# Antibody variants against the KH domain of ribosomal protein uS3

The target is the KH type-2 domain of small ribosomal subunit protein uS3 from Mycoplasma capricolum subsp. capricolum: IRTALFKLLKDAAVSKIDIERTTKDLTLFIKTARPAIVLGQEGKNIEKIVLAVRKTVKNKKLIVNVRVIE

The starting antibody Fv, with each chain numbered sequentially, is: VH: QVQLQQSGAEVKKPGSSVKVSCKASGGDFSNNAMSWVRQAPGQGLEWMGGIVPLNDATNYAQKFQGRVTITADESTSTAYMELSSLRSEDTAVYYCAQWKLSINALAYWGKGTLVTVSS VL: SYVLTQPPSASGTPGQRVAISCSGSNSNSGRTLIHWYQQLPGAAPKLLIYSNSMRLSGVPDRFSGSNSGTSASLAISRLQSEDEADYYCAAQPRPGKDWVFGGGTKVTVL

Predicted complex (target, then binder):
């Protein structure tokens, strides 16, 4: 997961990605100096991030949440 | 865009229950949590609980624990909120609000359902 | 038990700047994102600002949000009569769990 996300976000000044998982959801905390770049217009880049995470997890009912923090 | 259609206004007696529906059109019903938020006359917004339809995960505000039941039907894209043991203080407008993944917020709101509890 | 506290009211004259604070019971930790809603009389709430400072498409740029970690703020510059409404901050302190709304701020345009 981390390798795919850092590759996807290489130009977005991401300093840290924390991952917290429960039985029903997985949450990414993406720390960046440039939150607007990671999010994209109206958060459109979040969908790309979630798709990348979905490719690596087996549980199709796991809900992926993303928080972009500074 | 998502549109949320709520069931009509209801008048209830104390001690009874009410079940309000919220049908979503557009968007991804199964993956986006549906919350219920109420507003008593002249008061602020009060979150009651929510459900993720994909896996039926529910969370209820402590104030409503034991009185509220939230369910979802993926086949009809409809969420339901049932509040039992109604009191006059439960008179409020009840909103459904759908979370949007890309913005991590309750982005889409129904128009509200007025529930009046009176003897 | 997480609580968001807002002033009950704020006012200004057309063209002025009004700011509304939103303080969390845990000092708006670095992981808690603040969102702002406008509620016009008789209407459902409408999302204006998400994730502290991001404006939704169609929201005028005179609305801005910030979060210093101890307090969040919504600012309305160039105040107009149509901005007279109730404004709520909101957060989901634990991801995927409970939402919390502030008590609301009634903005009056004098």
């Amino acid at each position: 997961i981390r390798t795919a996300l850092f590759k996807l976000l290489k130009d977005a000044a991401v300093s840290k990605i924390d991952i917290e998982r429960t039985t029903k959801d997985l949450t990414l905390f993406i720390k960046t100096a440039r939150p607007a770049i990671v999010l994209g217009q109206e958060g459109k880049n979040i969908e790309k991030i979630v798709l990348a995470v979905r490719k690596t997890v087996k549980n199709k009912k796991l809900i992926v949440n993303v928080r972009v923090i500074e | 865009q998502v549109q949320l259609q709520q069931s009509g206004a209801e008048v209830k007696k104390p001690g009874s229950s009410v079940k309000v529906s919220c049908k979503a059109s557009g968007g991804d019903f199964s993956n986006n949590a549906m919350s219920w938020v109420r507003q008593a006359p002249g008061q602020g917004l009060e979150w009651m609980g929510g459900i993720v339809p994909l896996n039926d995960a529910t969370n209820y505000a402590q104030k409503f624990q034991g009185r509220v039941t939230i369910t979802a039907d993926e086949s009809t894209s409809t969420a339901y909120m049932e509040l039992s043991s109604l009191r006059s203080e439960d008179t409020a407008v009840y909103y459904c609000a759908q979370w949007k993944l890309s913005i991590n917020a309750l982005a889409y709101w129904g128009k509200g359902t007025l529930v009046t509890v009176s003897s | 038990s997480y609580v968001l506290t807002q002033p009950p009211s704020a006012s200004g004259t057309p063209g002025q700047r009004v700011a509304i604070s939103c303080s969390g019971s845990n000092s708006n930790s670095g992981r808690t994102l603040i969102h702002w809603y406008q509620q016009l009389p008789g209407a459902a709430p409408k999302l204006l600002i998400y994730s502290n400072s991001m404006r939704l498409s169609g929201v005028p740029d005179r609305f801005s949000g910030s979060n210093s970690g101890t307090s969040a703020s919504l600012a309305i510059s160039r105040l107009q009569s149509e901005d007279e409404a109730d404004y709520y901050c909101a957060a989901q302190p634990r991801p995927g769990k409970d939402w919390v709304f502030g008590g609301g701020t009634k903005v009056t345009v004098l």

All structures here are computer models, and every effect on binding is predicted from them rather than measured.

## CDR-H2 and CDR-L3

The first design makes the heavy-chain change N55D in CDR-H2, and computed binding goes down. Asn55 hydrogen-bonds to the backbone of target Lys61, whereas Asp55 holds no lasting contact. Neighboring heavy-chain Val52 and Leu54 also let go of target Ile63 and Lys61. Aspartate lacks the hydrogen-bond donor of an amide, which may be why the loop loosens. The starting design is kept.

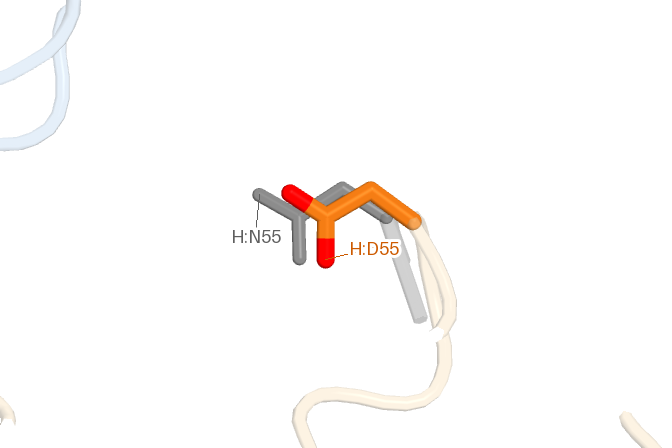
Heavy-chain N55D, with the old binder laid onto the new pose, the old side chain gray and the new one orange; target residues, blue in these close-ups, are too distant to be drawn here. Throughout, dashed lines are the polar contacts of just the one model drawn; only those that persist from model to model count as bonds in the text.

Two light-chain changes in CDR-L3, R94E and G96N, are together expected to enhance affinity. Position 94 only grazes target Arg67, whether as arginine or glutamate. Gly96 hardly reaches target Asn65, but Asn96 lies against target Asp25 and hydrogen-bonds to it, and heavy-chain Trp99 gains contact with target Asn65. Both the added polar contact and the removal of a positive charge near Arg67 could help, so neither change can take the credit alone. This becomes the best design so far, and both changes carry forward.

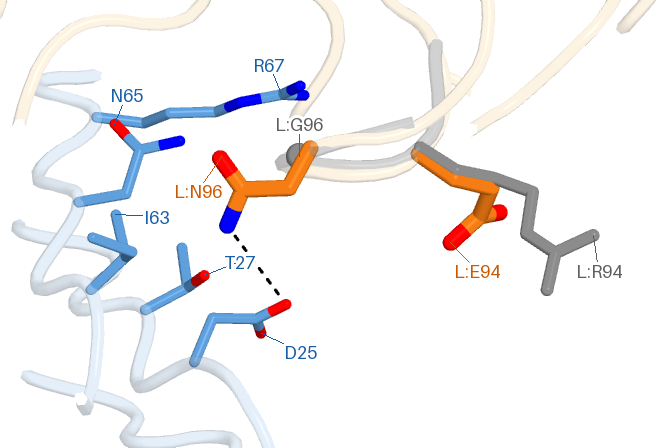
Light-chain R94E and G96N, with target Asp25, Thr27, Ile63, Asn65 and Arg67.

## Around target Arg67, Glu42 and Lys61

With heavy-chain N104K in CDR-H3, computed binding goes down sharply. Asn104 hydrogen-bonds to the backbone of target Val66, on a strand. The lysine variant cannot be placed on the target with confidence, so its contacts cannot be interpreted. A long, positive side chain may be unwelcome so close to target Arg67. Asn104 stays.

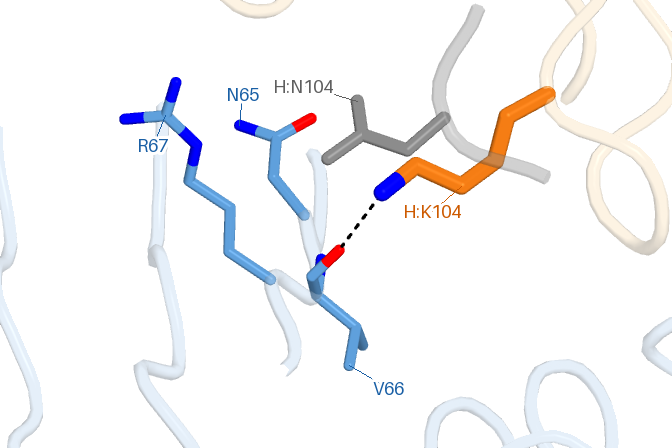
Heavy-chain N104K, with target Asn65, Val66 and Arg67.

The light-chain pair Y50E, in the framework, and S57R, in CDR-L2, is expected to reduce affinity greatly. Tyr50 only brushes target Leu39, Gly40, Glu42 and Gly43, while Ser57 rests on Glu42 and hydrogen-bonds to it through its own backbone. Neither replacement keeps a stable contact. The disturbance spreads: heavy-chain Trp99 leaves target Asn65, and light-chain Arg31 and Pro95 lose contacts with target Arg67. Glu50 might repel target Glu42, but the two changes cannot be separated here, and both are dropped.

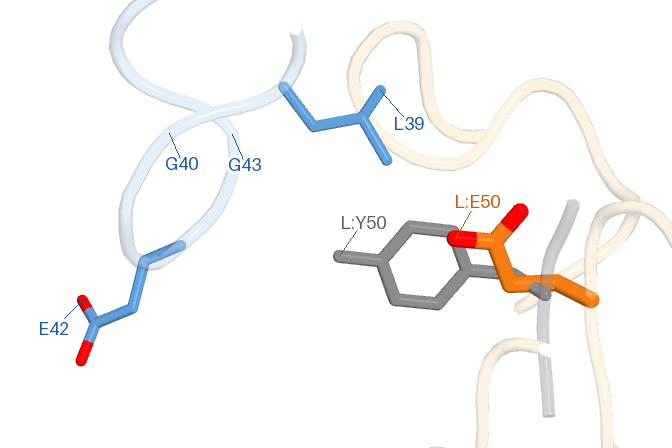
Light-chain Y50E, with target Leu39, Gly40, Glu42 and Gly43.

Computed binding goes down when the light chain takes P93Q in CDR-L3. Proline and glutamine both hydrogen-bond through their backbone to target Arg67, so the contacts do not explain the loss. One possibility is that the proline ring holds the loop in a useful shape. The best design so far keeps Pro93.

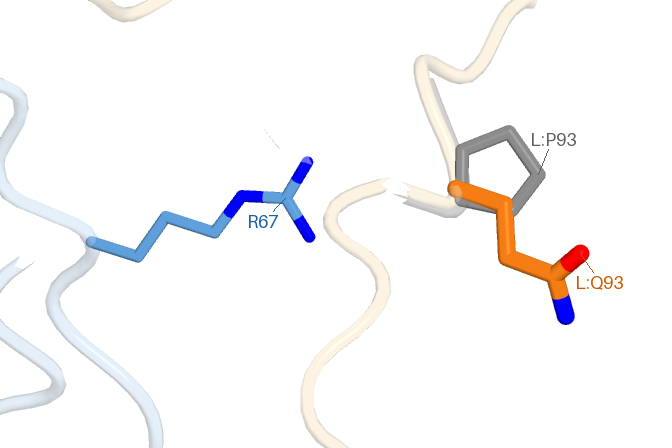
Light-chain P93Q, with target Arg67.

Combining heavy-chain L54F in CDR-H2 with light-chain S57K is expected to reduce affinity. Phe54 sits against target Lys61 and Ile63 as leucine does, and Lys57 preserves both the backbone hydrogen bond and the packing that serine has with target Glu42. With the same partners on both sides, the contacts do not show which change is costly. Neither is kept.

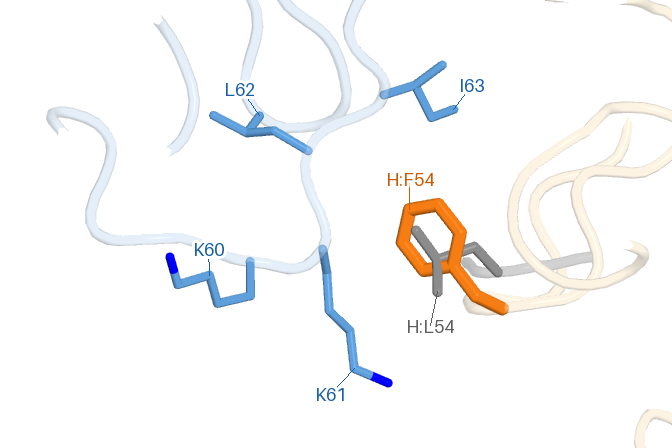
Heavy-chain L54F, with target Lys60, Lys61, Leu62 and Ile63.

Heavy-chain N104D makes computed binding go up. The hydrogen bond from Asn104 to the backbone of target Val66 gives way to a salt bridge between Asp104 and target Arg67, while heavy-chain Leu101 slips off target Ile46. The charge pair appears to outweigh these losses. It also fits the lysine result, since a site beside an arginine should favor a negative side chain over a positive one. Asp104 joins the best design so far.

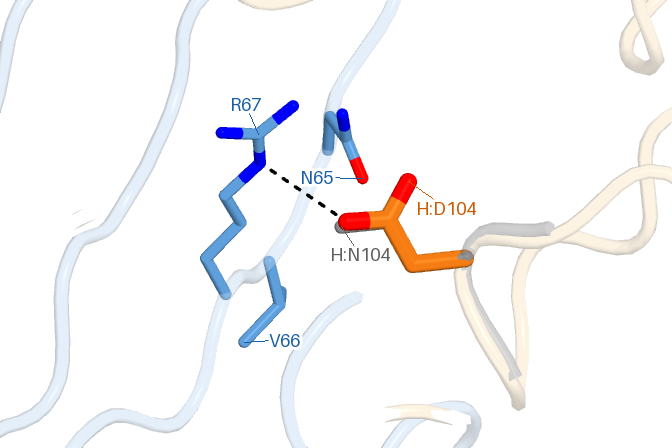
Heavy-chain N104D, with target Asn65, Val66 and Arg67.

## The heavy chain along target Ile63 to Asn65

Heavy-chain V52I in CDR-H2 leaves computed binding about the same. Both branched, hydrophobic side chains rest on target Ile63, and with isoleucine present, heavy-chain Asn55 picks up contact with target Lys24. There seems to be room for one more carbon but no clear reward for it, so Val52 remains.

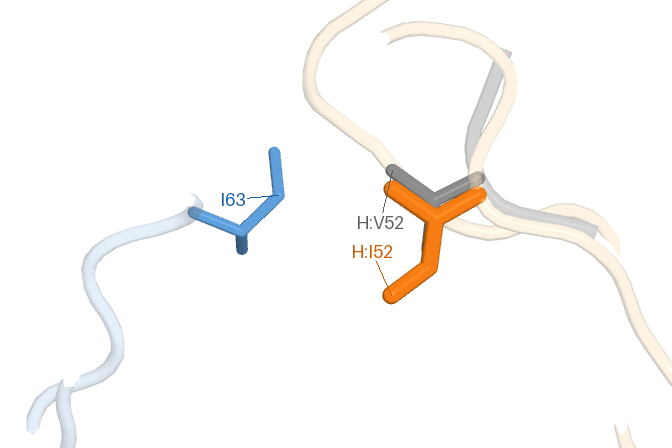
Heavy-chain V52I, with target Ile63.

Little change in affinity is expected from heavy-chain W99E in CDR-H3. Trp99 lies against target Asn65, whereas Glu99 finds no regular partner, and heavy-chain Ser102 gains contact with target Ile46. Either the tryptophan contributes little in this design or the new contact offsets its loss. Trp99 is retained.

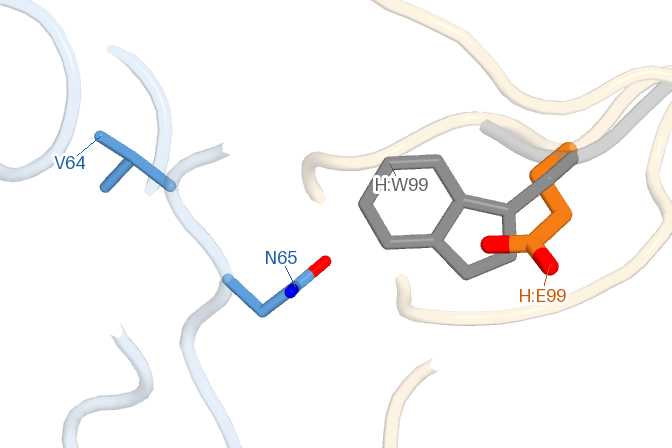
Heavy-chain W99E, with target Val64 and Asn65.

The heavy-chain change L101Q, also in CDR-H3, is expected to enhance affinity. Leu101 packs against Val50 on a target helix. Gln101 keeps that contact and adds a hydrogen bond to the backbone of target Val64, and heavy-chain Trp99 now reaches target Ile63. Glutamine probably suits this boundary between helix and strand because its carbon stem can cover the valine while its amide meets a polar backbone group. This is now the best design so far.

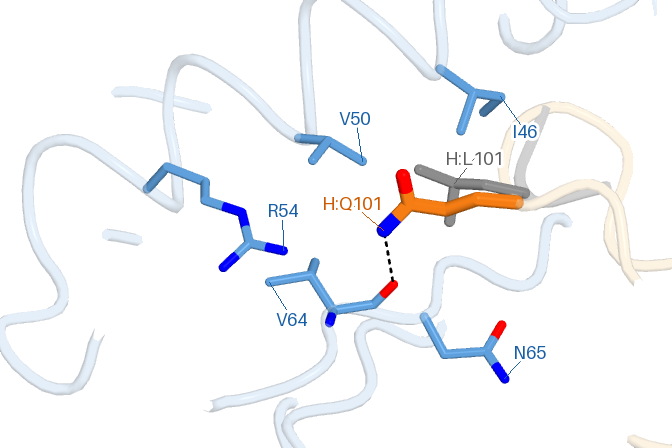
Heavy-chain L101Q, with target Ile46, Val50, Arg54, Val64 and Asn65.

## The target loops at Lys24, Lys61 and Glu42

Computed binding goes down with heavy-chain N55W. In the best design so far, Asn55 touches target Lys24, hydrogen-bonds to the backbones of Lys24 and Lys61, and makes a further bond to Lys24 through its own backbone. Trp55 spreads over Lys24, Lys61 and Ile63 and keeps the Lys61 bond, but loses the hydrogen bonds to Lys24. Light-chain Arg31 gains contact with target Ile69. Extra packing apparently does not repay the lost bonds, and together with the aspartate result this suggests a site suited to a small, neutral amide. Asn55 stays.

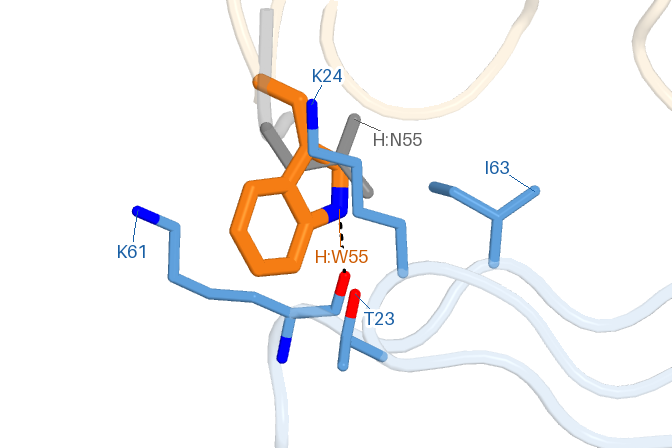
Heavy-chain N55W, with target Thr23, Lys24, Lys61 and Ile63.

Pairing heavy-chain N55W with light-chain N96Y is expected to reduce affinity by a wide margin. Trp55 now touches target Lys24 and Ile63 with none of the asparagine's hydrogen bonds. Light-chain Asn96, at this stage, rests on target Asp25 and hydrogen-bonds to target Asn65; Tyr96 covers Asp25, Ile63 and Asn65 and bonds to the Asn65 backbone. Meanwhile heavy-chain Val52 and Trp99 lose target Ile63, and heavy-chain Leu54 loses target Lys61.

The drop exceeds that of N55W alone, which suggests that tyrosine adds a cost in this combination, perhaps because two large rings crowd Ile63 and displace its other partners. Both changes are discarded.

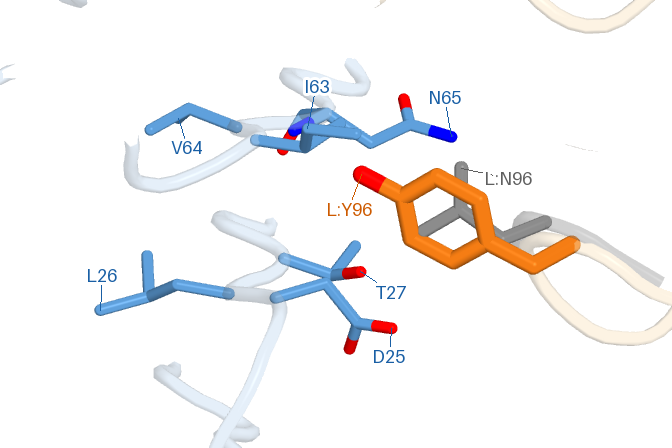
Light-chain N96Y, with target Asp25, Thr27, Ile63, Val64 and Asn65.

Heavy-chain D56S in CDR-H2 has no clear effect on computed binding. Asp56 only skims target Lys24, and Ser56 has no persistent contact. The opposite charges seem too loosely paired to matter, and Asp56 is left in place.

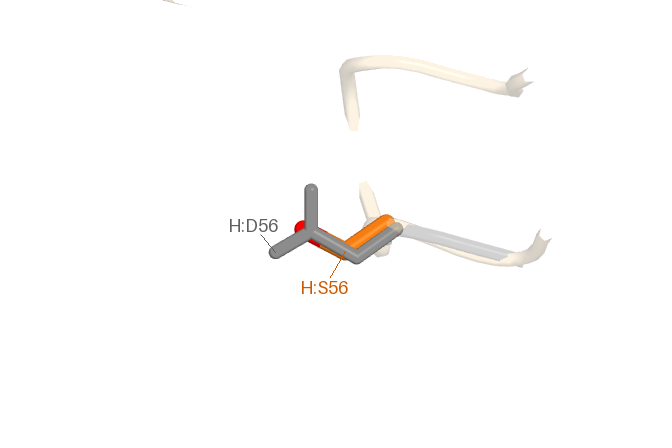
Heavy-chain D56S, with no target residue near enough to be drawn.

On its own, light-chain S57K is expected to leave affinity about where it is. Lysine, like serine, rests on target Glu42 and hydrogen-bonds to it through the backbone, which needs no particular side chain. No salt bridge appears, and heavy-chain Ile103 loses its contact with Glu42. The result points to heavy-chain L54F as the likelier cause of the earlier pair's loss, although the surrounding design has since changed. Ser57 is kept.

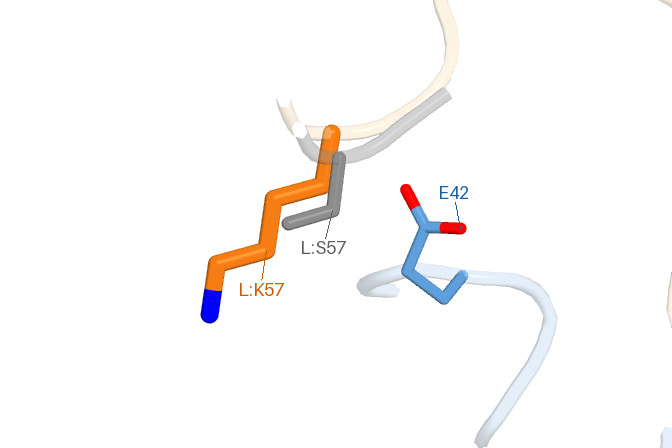
Light-chain S57K, with target Glu42.

When the heavy chain carries L54Y, computed binding goes down. Leu54 spans target Lys61 and Ile63. Tyr54 keeps Lys61 but gives up Ile63, instead touching target Lys60 and hydrogen-bonding to its backbone. Heavy-chain Ala57 gains contact with target Lys24, while heavy-chain Asn55 loses its bond to that residue's backbone. As with phenylalanine, an aromatic ring may fit this spot less well than leucine, even with a new hydrogen bond. The change is not adopted.

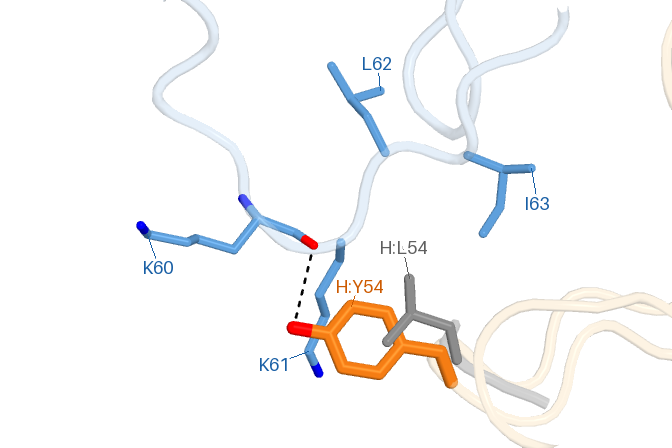
Heavy-chain L54Y, with target Lys60, Lys61, Leu62 and Ile63.

Computed binding holds roughly steady with heavy-chain L54I. Isoleucine keeps leucine's contacts with target Lys61 and Ile63, though heavy-chain Ile103 comes away from target Glu42. An aliphatic side chain of this size seems sufficient, whichever way it branches. The best design so far retains Leu54.

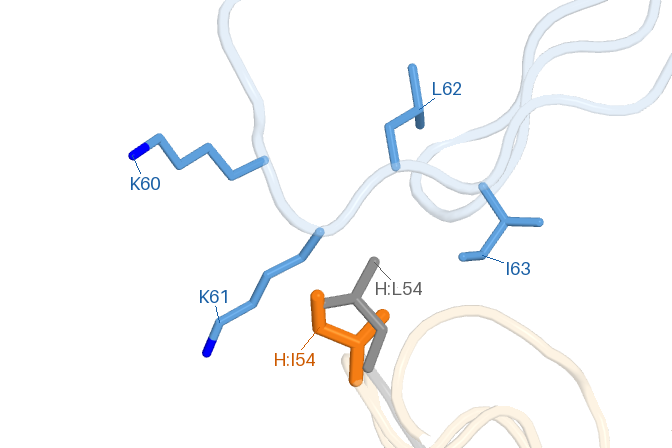
Heavy-chain L54I, with target Lys60, Lys61, Leu62 and Ile63.

## The light chain and the target's strands

Light-chain R31F in CDR-L1, together with light-chain P93Y, is expected to reduce affinity substantially. Arg31 forms salt bridges with target Asp18 and Glu20 and lies on target Phe29, and both it and Pro93 hydrogen-bond through their backbones to target Arg67. Neither aromatic replacement stays in contact with the target.

Light-chain Leu33 also loses target Arg67, and heavy-chain Trp99 and Ile103 lose target Ile63 and Glu42. Heavy-chain Ala57, Ser102 and Asp104 gain packing against target Lys24, Glu47 and Arg67, respectively. Losing the salt bridges is a plausible cause, but replacing Pro93 has already proved unfavorable, so the blame cannot be divided. Neither change is kept.

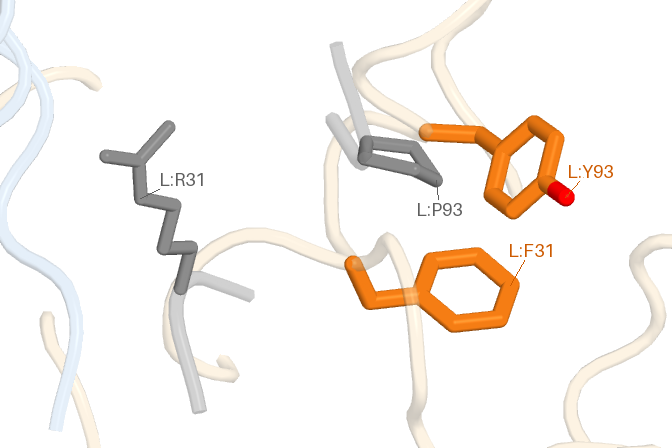
Light-chain R31F and P93Y, with the old binder laid onto the new pose and no target residue near enough to be drawn.

## What this target wants from a binder

The best design overall carries heavy-chain L101Q and N104D with light-chain R94E and G96N. Its computed binding is far above that of the starting design, and its interface is modelled with confidence.

Its sequence is: VH: QVQLQQSGAEVKKPGSSVKVSCKASGGDFSNNAMSWVRQAPGQGLEWMGGIVPLNDATNYAQKFQGRVTITADESTSTAYMELSSLRSEDTAVYYCAQWKQSIDALAYWGKGTLVTVSS VL: SYVLTQPPSASGTPGQRVAISCSGSNSNSGRTLIHWYQQLPGAAPKLLIYSNSMRLSGVPDRFSGSNSGTSASLAISRLQSEDEADYYCAAQPEPNKDWVFGGGTKVTVL

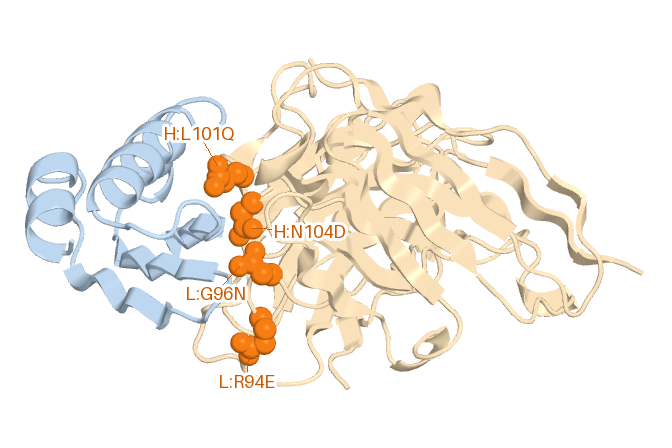
The whole final complex, with the target pale blue, the binder pale orange and the side chains that differ from the start as orange spheres.

The predictions favor a binder that surrounds target Arg67. Heavy-chain position 104 does best with a short acidic side chain, while the backbones of light-chain Arg31, Gln92 and Pro93 supply hydrogen bonds and light-chain Leu33 and Pro95 supply packing. Proline is preferred at light-chain 93. A positive side chain at light-chain 31 complements target Asp18 and Glu20, although that position is never changed alone.

Neutral amides are favored where the target offers backbone or polar groups: heavy-chain Gln101 between Val50 and Val64, heavy-chain Asn55 between Lys24 and Lys61, and light-chain Asn96, introduced together with Glu94, beside Asp25 and Asn65. Target Ile63 is well served by modest aliphatic side chains, valine or isoleucine at heavy-chain 52 and leucine or isoleucine at heavy-chain 54. Heavy-chain 56 and 99 and light-chain 57 each tolerate a quite different residue with little predicted effect.

The predictions argue against lysine at heavy-chain 104, aspartate or tryptophan at heavy-chain 55, aromatic rings at heavy-chain 54 and probably light-chain 96, and the light-chain pairs Y50E with S57R and R31F with P93Y. Across this surface, they favor matched charges and well-placed hydrogen bonds over added bulk.